User: My target is dihydrofolate reductase from Ectothiorhodospiraceae, and my binder is a 65-residue minibinder.

Target: MRQQQPILTCVVAMDRQRLIGADNRLPWHLPADLAHFKRLTLGGTLLMGRRTFESIGRPLPQRRSIVLSRDPGFQAEGCTVVDSVEAALDAAGDMPEVFVIGGARLFEQLLPQCGRLHLTVIDHEFQGDTWMPELDAGWQEISQEAHEPDERNAWPYRFITLERSAITQG

Starting binder: QSDRDFISEEEKERLLRELEERIKEAEEVDKDKYRKYMDIYRFVFLMPGLTREIEREAKAELDAI

The two are predicted to dock like this:
């Protein structure tokens, strides 16, 4: 190997049918999942597609945002814009972990390279237009936490952490 | 400078609760407003601390909806 690469960690929430989006937005309001996302990513480096960045509208504070776009005219103040995954990993530098936060095309492209996945599964069926790819057999669930609905969170949900088997992780 | 730059957690929670009320009002009624309120909510929620500058921007965005 010529260079040490960070671990790519996907962070994603989906419904029971693997839905992750509707009109470039989350189809649900689930504050517990936002808290989970914040806890995982604060202080970290994020990798996202252009559409995901445009949905957020500005870089999240105390996180370093890398935005993948092949449009040479695209600029995002306060972010690092790159045109390839390789350039994104180079821009991450010595960081041990980079959080891949979407969208669906980026998940599809990068899941084969990710070593860890933080998955929220919401026990409800929403309407939308964007889905998470199915996970291959190389993913092993290492933990999960089940949660019941409460005053602010209307559906049951689980936080699941998966890792690729030790044989497939570099 | 540091204390005056950030709003209290109570002020932040109040803004989040106001946004939750707006989200509920727009749900199933006005999809565009629902999306806009959700975008503001997510951004405010995901910040580790909210500066007065960003609070002001968020409130201006909310008022424009």
């Amino acid at each position: 190997m010529r260079q040490q690469q960070p671990i790519l960690t996907c962070v994603v929430a989906m419904d029971r049918q693997r839905l992750i989006g509707a009109d470039n937005r989350l189809p649900w309001h689930l504050p517990a999942d936002l808290a989970h996302f914040k806890r995982l990513t604060l202080g970290g480096t994020l990798l996202m597609g252009r559409r995901t960045f445009e949905s957020i509208g500005r870089p999240l504070p105390q996180r370093r945002s890398i935005v993948l776009s092949r449009d040479p005219g695209f600029q995002a103040e306060g972010c690092t814009v790159v045109d390839s995954v390789e350039a994104a990993l180079d821009a991450a530098g010595d960081m041990p972990e980079v959080f891949v936060i979407g969208g669906a095309r980026l998940f599809e492209q990068l899941l084969p390279q990710c070593g860890r996945l933080h998955l929220t599964v919401i026990d409800h069926e929403f309407q939308g237009d964007t889905w998470m790819p199915e996970l291959d057999a190389g993913w092993q669930e290492i933990s999960q936490e089940a949660h019941e609905p409460d005053e602010r969170n209307a559906w049951p949900y689980r936080f699941i952490t998966l890792e690729r088997s030790a044989i497939t992780q570099g | 400078q540091s204390d005056r730059d950030f709003i209290s957690e109570e002020e932040k929670e109040r803004l989040l609760r106001e946004l939750e009320e707006r989200i509920k009002e727009a749900e199933e009624v006005d999809k565009d407003k629902y999306r806009k309120y959700m975008d503001i909510y997510r951004f405010v929620f995901l910040m580790p601390g909210l500066t007065r500058e960003i609070e002001r921007e968020a409130k201006a965005e909310l008022d424009a909806i």

What is the site like?

Reply: The target offers a hydrophobic patch, including Leu34, Phe37, Leu60 and Pro61, a loop around His29, and positive charges such as Arg25, Arg58 and Arg152. All structures and binding outcomes here are predictions, with no affinity measurements behind them.

User: Each variant builds on the working design, the best so far. Replaced residues are the binder's, and their contact partners are the target's. Is glutamate in place of Arg17, which lies against the like-charged Arg152, favourable or unfavourable?

Reply: Neither; it looks neutral in the prediction, so the starting design stays. Glu17 forms a salt bridge with Arg152, but binder Glu13 and Glu20 already pair with that arginine, so another partner may add little.

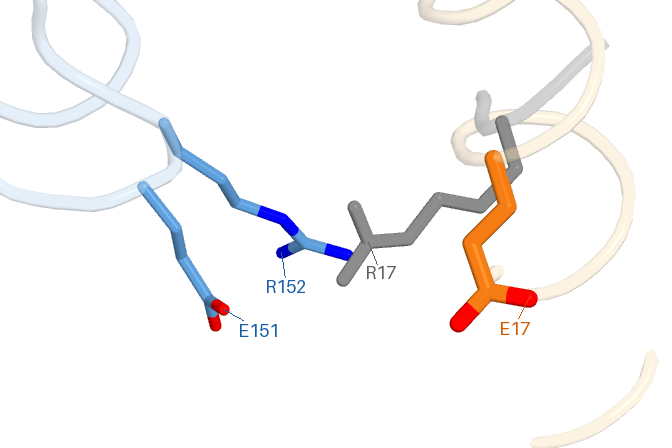
Glutamate in place of Arg17 near target Glu151 and Arg152, with the old side chain gray, the new one orange and target residues blue. Dashes in these pictures mark polar contacts in a single prediction; the discussion ignores those that don't recur across predictions.

User: Met38, in the second helix, rests on His29. Does lysine in its place improve on the working design?

Reply: Yes, predicted binding improves, and Lys38 is carried forward. It keeps the His29 contact and hydrogen-bonds to the backbone of Leu26 and Trp28, probably offering their carbonyls a donor that methionine lacks. Binder Ile23 also settles against His29.

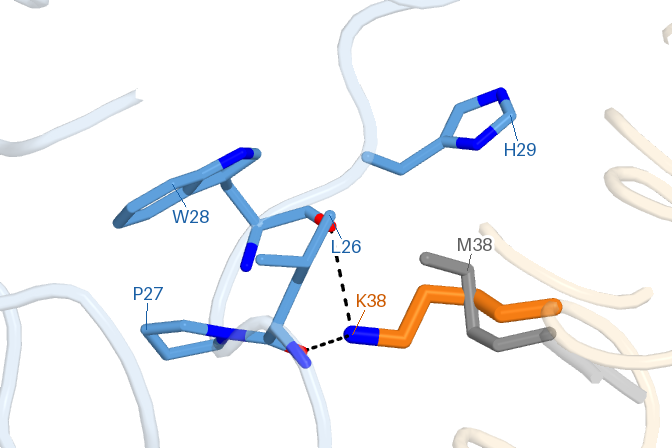
Lysine in place of Met38, beside target Leu26, Trp28 and His29.

User: Does alanine in place of Leu16, which only grazes Arg152, weaken binding?

Reply: Yes, it is predicted to be weaker, so Leu16 stays. Alanine grazes Arg152 too, and the small shifts elsewhere offer no clear explanation. Leucine may support the binder's own fold.

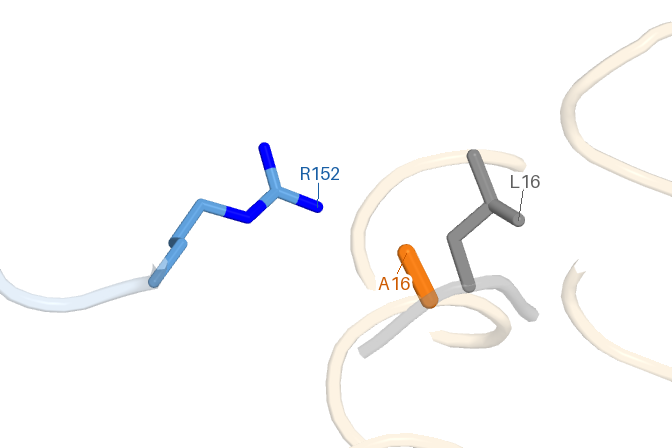
Alanine in place of Leu16, near target Arg152.

User: Glu20 pairs with Arg152, and Arg42 hydrogen-bonds to the Ser55 backbone. What follows from leucine in place of Glu20 and lysine in place of Arg42?

Reply: Predicted binding becomes much weaker, and the pair is dropped. No reliable bound arrangement emerges, so the new contacts are unknown, and either replacement could be responsible.

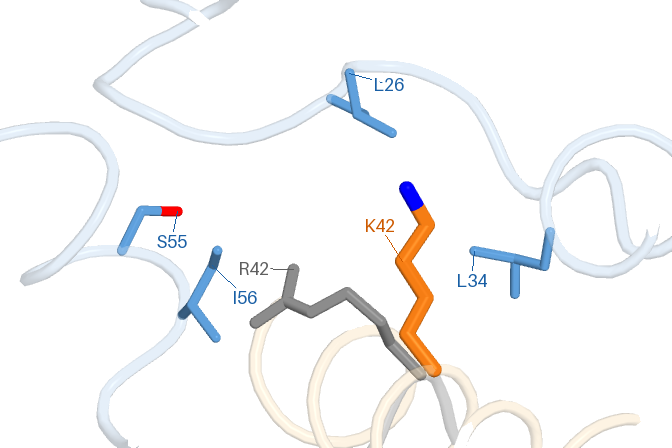
Lysine in place of Arg42, overlaid on the earlier design's pose near target Leu34, Ser55 and Ile56.

User: Arg35 contacts Asp23 and Arg25, while Tyr41 lies on His29, Pro31 and Leu34. Is glutamine in place of Arg35, with histidine in place of Tyr41, favourable?

Reply: Favourable, as modelled, and both join the working design. Gln35 gives up a salt bridge to Asp23 but touches Arg25 without charge repulsion, while His41 hydrogen-bonds to His29. Either could account for the gain.

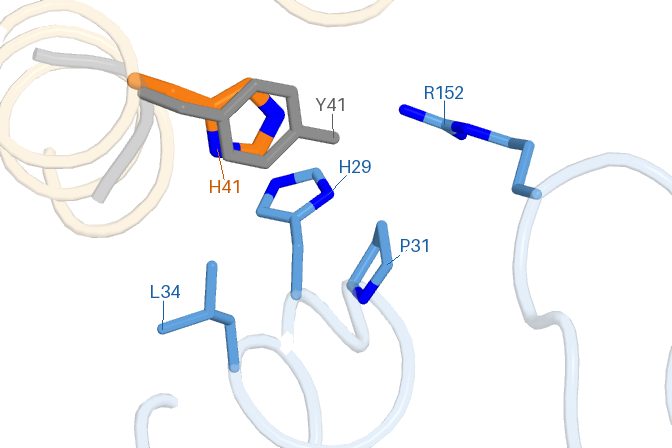
Histidine in place of Tyr41, near target His29, Pro31 and Leu34.

User: Asp39 now only brushes Ser55. Does histidine in its place improve binding?

Reply: No, predicted binding declines, and Asp39 stays. His39 reaches Ile56, but binder His41 loses its hydrogen bond. An acid may suit this spot better because it can pair with Arg25, as in the starting design.

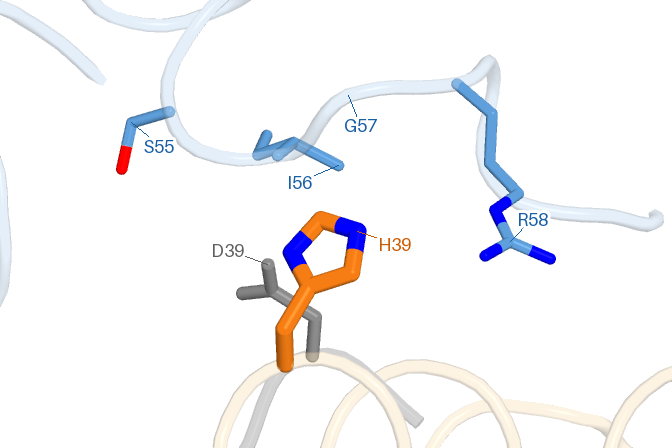
Histidine in place of Asp39, near target Ser55 and Ile56.

User: Does aspartate in place of Arg17, which meets Arg152, plus threonine in place of Ile23, which meets His29, weaken binding?

Reply: Yes, greatly in the prediction, so neither is kept. Asp17 pairs with Arg152, and Thr23 still touches His29. Since glutamate at 17 is tolerated, charge reversal alone seems an unlikely cause. Both new residues favour helices less, which may matter.

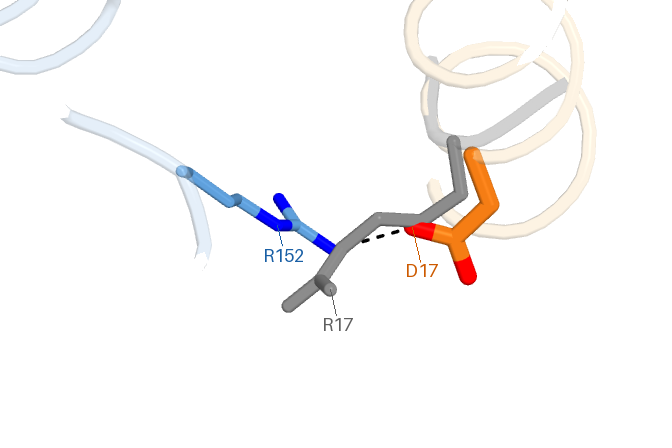
Aspartate in place of Arg17, beside target Arg152.

User: Lys12 sits near the target's like-charged Lys38, and Glu13 pairs with Arg152. What do glutamate in place of Lys12 and threonine in place of Glu13 do?

Reply: Computed binding becomes weaker, and both are discarded. Neither new residue holds a steady contact. Losing the salt bridge may outweigh any relief from repulsion.

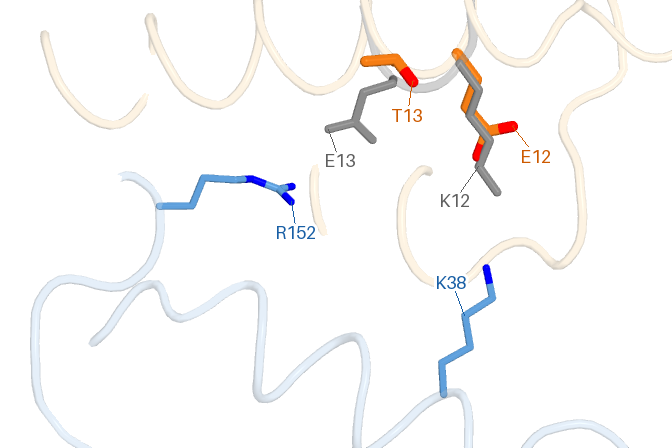
Glutamate in place of Lys12 and threonine in place of Glu13, near target Lys38 and Arg152.

User: Asp39 skims Ser55, and His41 bonds to His29. How would you judge serine in place of Asp39 with tyrosine in place of His41?

Reply: Strongly unfavourable by prediction, so the working design stands. Ser39 hardly reaches Ile56 and Arg58, and Tyr41 regains its old contacts without the hydrogen bond. This fits a preference for aspartate and histidine here, though their effects aren't separated.

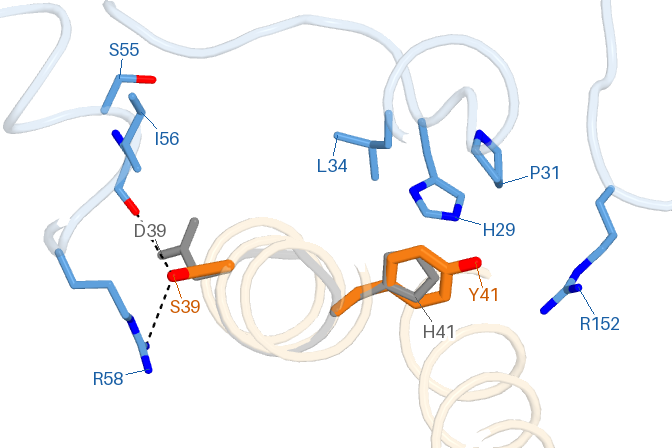
Serine in place of Asp39 and tyrosine in place of His41, near target His29, Pro31, Leu34 and Ser55.

User: Lys31 grazes Asp23, and Glu61 pairs with Arg58. Is binding better with glycine in place of Lys31 and tryptophan in place of Glu61?

Reply: No, it is expected to decline, and neither is adopted. Neither keeps a steady target contact. The lost salt bridge could be the cost, as could glycine loosening the second helix.

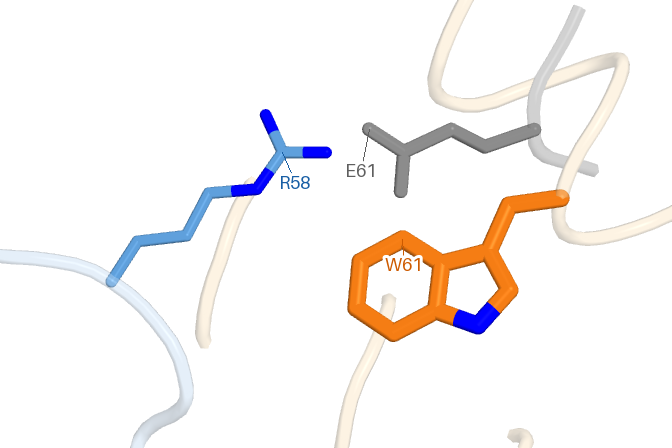
Tryptophan in place of Glu61, near target Arg58.

User: Glu27 and Asp32 make no lasting contact, while Arg42 touches Leu34 and Ile56 and bonds to the latter's backbone. Do alanine in place of Glu27, glutamate in place of Asp32 and methionine in place of Arg42 weaken binding?

Reply: No, predicted binding is about unchanged, and the working design stays. Ala27 and Glu32 remain off the target, while Met42 lies on Ile56. Arginine's backbone bond thus appears dispensable, at least in this combination.

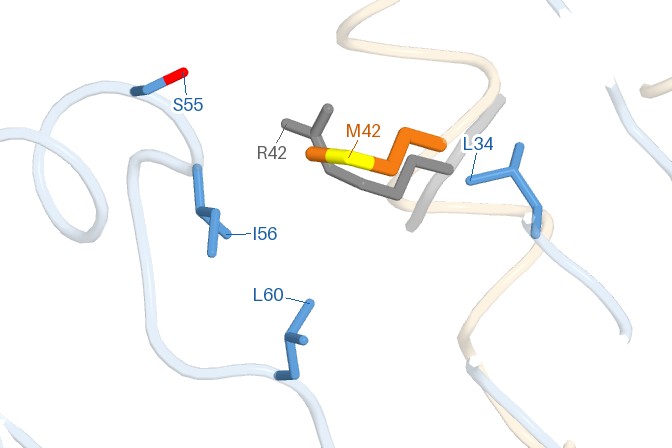
Methionine in place of Arg42, near target Leu34, Ser55 and Ile56.

User: Glu20 touches His29 and pairs with Arg152, and Tyr34 skims Pro27, Trp28 and His29. What is the consequence of histidine in place of each?

Reply: Modelled binding becomes far weaker, so both are rejected. His20 bonds to His29 and touches Arg152 without a salt bridge, while His34 loses steady contact. Both variants lacking Glu20 fare badly, suggesting its charge matters, though each carries another replacement.

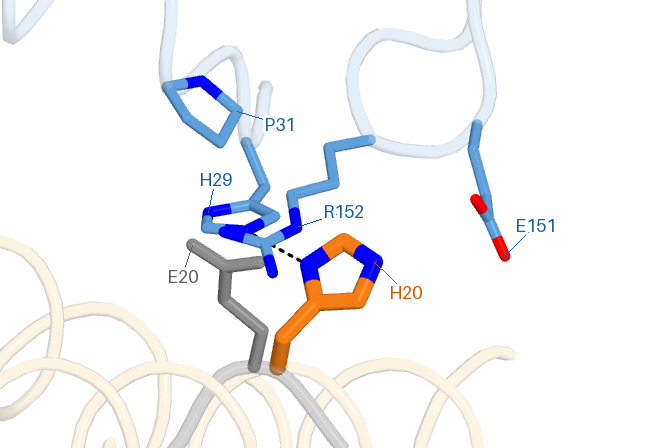
Histidine in place of Glu20, near target His29 and Arg152.

User: Arg17 meets Arg152; Leu46 nestles against Phe37, Lys38, Leu60 and Pro61; Pro48 rests on Leu42 and Gln62. Is glutamine in place of Arg17, with alanine in place of both Leu46 and Pro48, favourable or unfavourable?

Reply: Very unfavourable in the prediction, and none is retained. Gln17 loses contact, Ala46 keeps only its backbone bond to Arg63, and Ala48 scarcely reaches the target. Uncovering the hydrophobic patch is the likeliest cause.

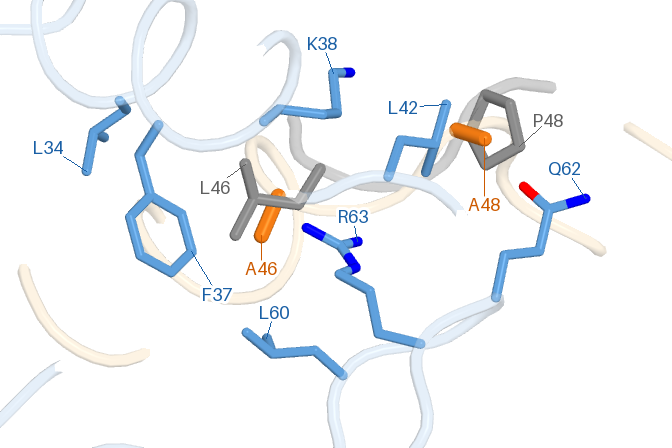
Alanine in place of Leu46 and Pro48, near target Phe37, Leu42, Leu60 and Gln62.

User: Ile23 touches His29, Arg42 touches Leu34 and Ile56, and Phe43 touches Arg58 and Pro61. Does binding improve with methionine in place of Ile23, lysine in place of Arg42 and tyrosine in place of Phe43?

Reply: No, predicted binding falls sharply, and all are dropped. Met23 keeps His29, but Lys42 loses Ile56 and Tyr43 loses Pro61. Both variants with Lys42 do badly, so it is a suspect, though never tested alone.

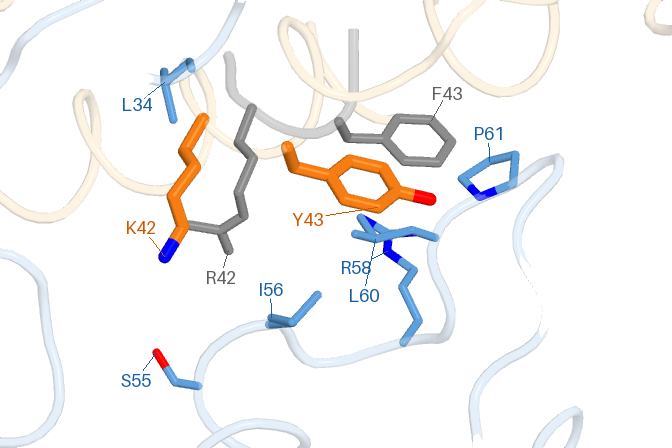
Lysine in place of Arg42 and tyrosine in place of Phe43, near target Leu34, Ile56, Arg58 and Pro61.

User: Tyr34 skims the His29 loop, while Met47 touches Pro61 and bonds through its backbone to target Lys38. Do isoleucine in place of Tyr34 and leucine in place of Met47 weaken binding?

Reply: Yes, it is predicted to be much weaker, so neither is kept. The binder finds no dependable placement, leaving no contacts to explain the loss.

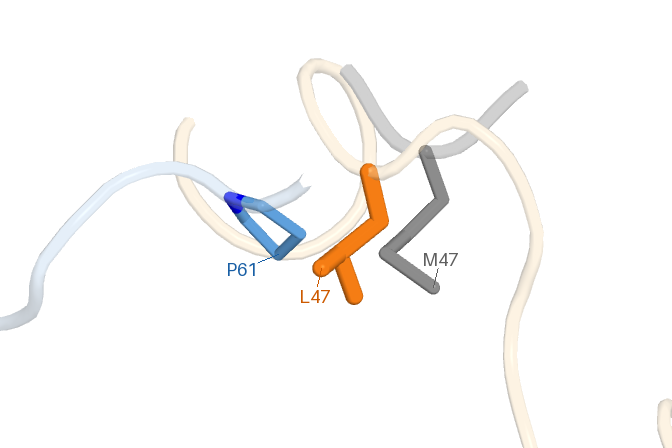
Leucine in place of Met47, near target Pro61.

User: Asp32 has no steady partner, and Tyr34 and Met47 sit as just described. What comes of glutamate in place of Asp32, tryptophan in place of Tyr34 and alanine in place of Met47?

Reply: Predicted binding becomes stronger, and all three are carried forward. Glu32 stays off the target, Trp34 brushes Pro27 and Trp28, and Ala47 keeps both of methionine's contacts, suggesting a long side chain is unnecessary there. Binder Asp39 regains its salt bridge to Arg25, but so it does in several weaker variants, leaving the gain unexplained.

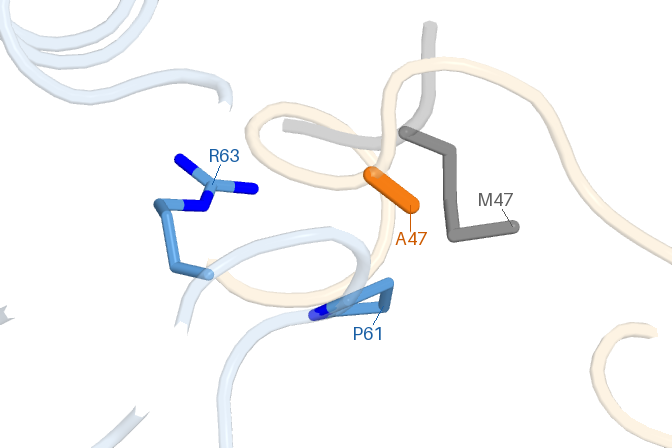
Alanine in place of Met47, near target Pro61 and Arg63.

User: Binder Lys38 bonds to the Leu26 and Trp28 backbone and rests on His29. Is leucine in its place favourable?

Reply: Unfavourable, as computed, so lysine stays. Leu38 keeps His29 but loses both hydrogen bonds. Like methionine, it offers no side-chain donor, supporting the idea that lysine's amine is what helps.

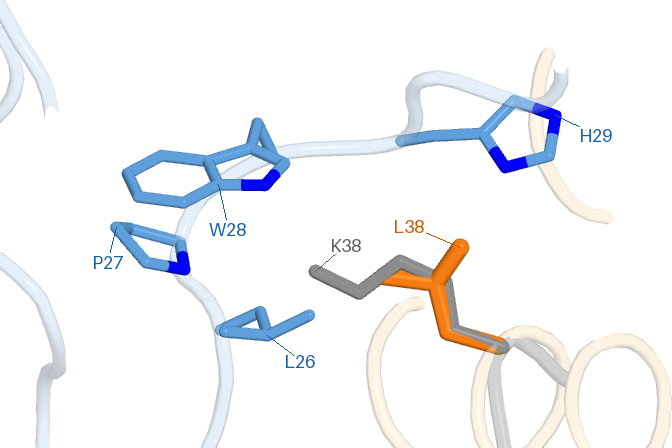
Leucine in place of Lys38, beside target Leu26, Trp28 and His29.

User: With that lysine bonded to the loop and Phe43 on Arg58 and Pro61, does binding improve with glutamate in place of Lys38 and isoleucine in place of Phe43?

Reply: No, predicted binding declines, and neither is adopted. Glu38 bonds to His29 but cannot donate to the backbone carbonyls, and Ile43 loses Pro61. Both losses may contribute.

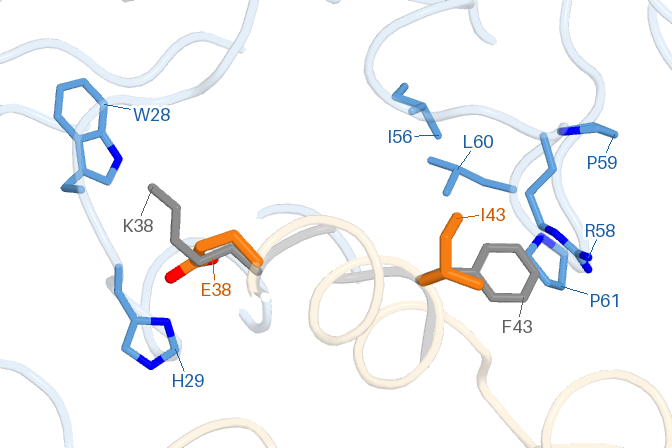
Glutamate in place of Lys38 and isoleucine in place of Phe43, near target Trp28, His29, Arg58 and Pro61.

User: Which design is best overall?

Reply: The one with Glu32, Trp34, Gln35, Lys38, His41 and Ala47. It is predicted to bind far better than the start, with a confidently modelled interface.

Final binder: QSDRDFISEEEKERLLRELEERIKEAEEVDKEKWQKYKDIHRFVFLAPGLTREIEREAKAELDAI

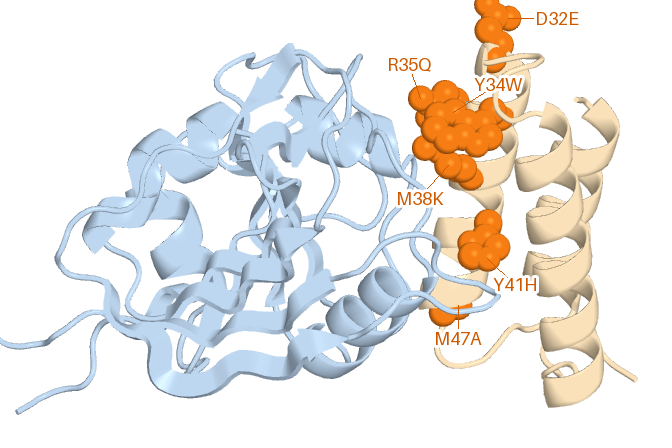
The whole final complex, with the target pale blue, the binder pale orange and side chains that differ from the start as orange spheres.

User: What does this target want from a binder?

Reply: The predictions favour hydrophobic binder residues on the target's patch: Phe43, Phe45, Leu46 and Pro48, though Phe45 is never varied. The clearest single preference is lysine at binder position 38, donating hydrogen bonds to the target's Leu26 and Trp28 backbone. Binder acids at 13, 20, 39, 57 and 61 meet the target's arginines. Gln35 with His41 is favoured as a pair, and Glu32, Trp34 and Ala47 as a set.

The predictions argue against hydrophobic side chains at binder position 38, histidine at 39 and alanine at 16. Evidence from combined replacements also cautions against lysine at 42, trimming Leu46 and Pro48, or removing the acids that face the target's Arg152 and Arg58.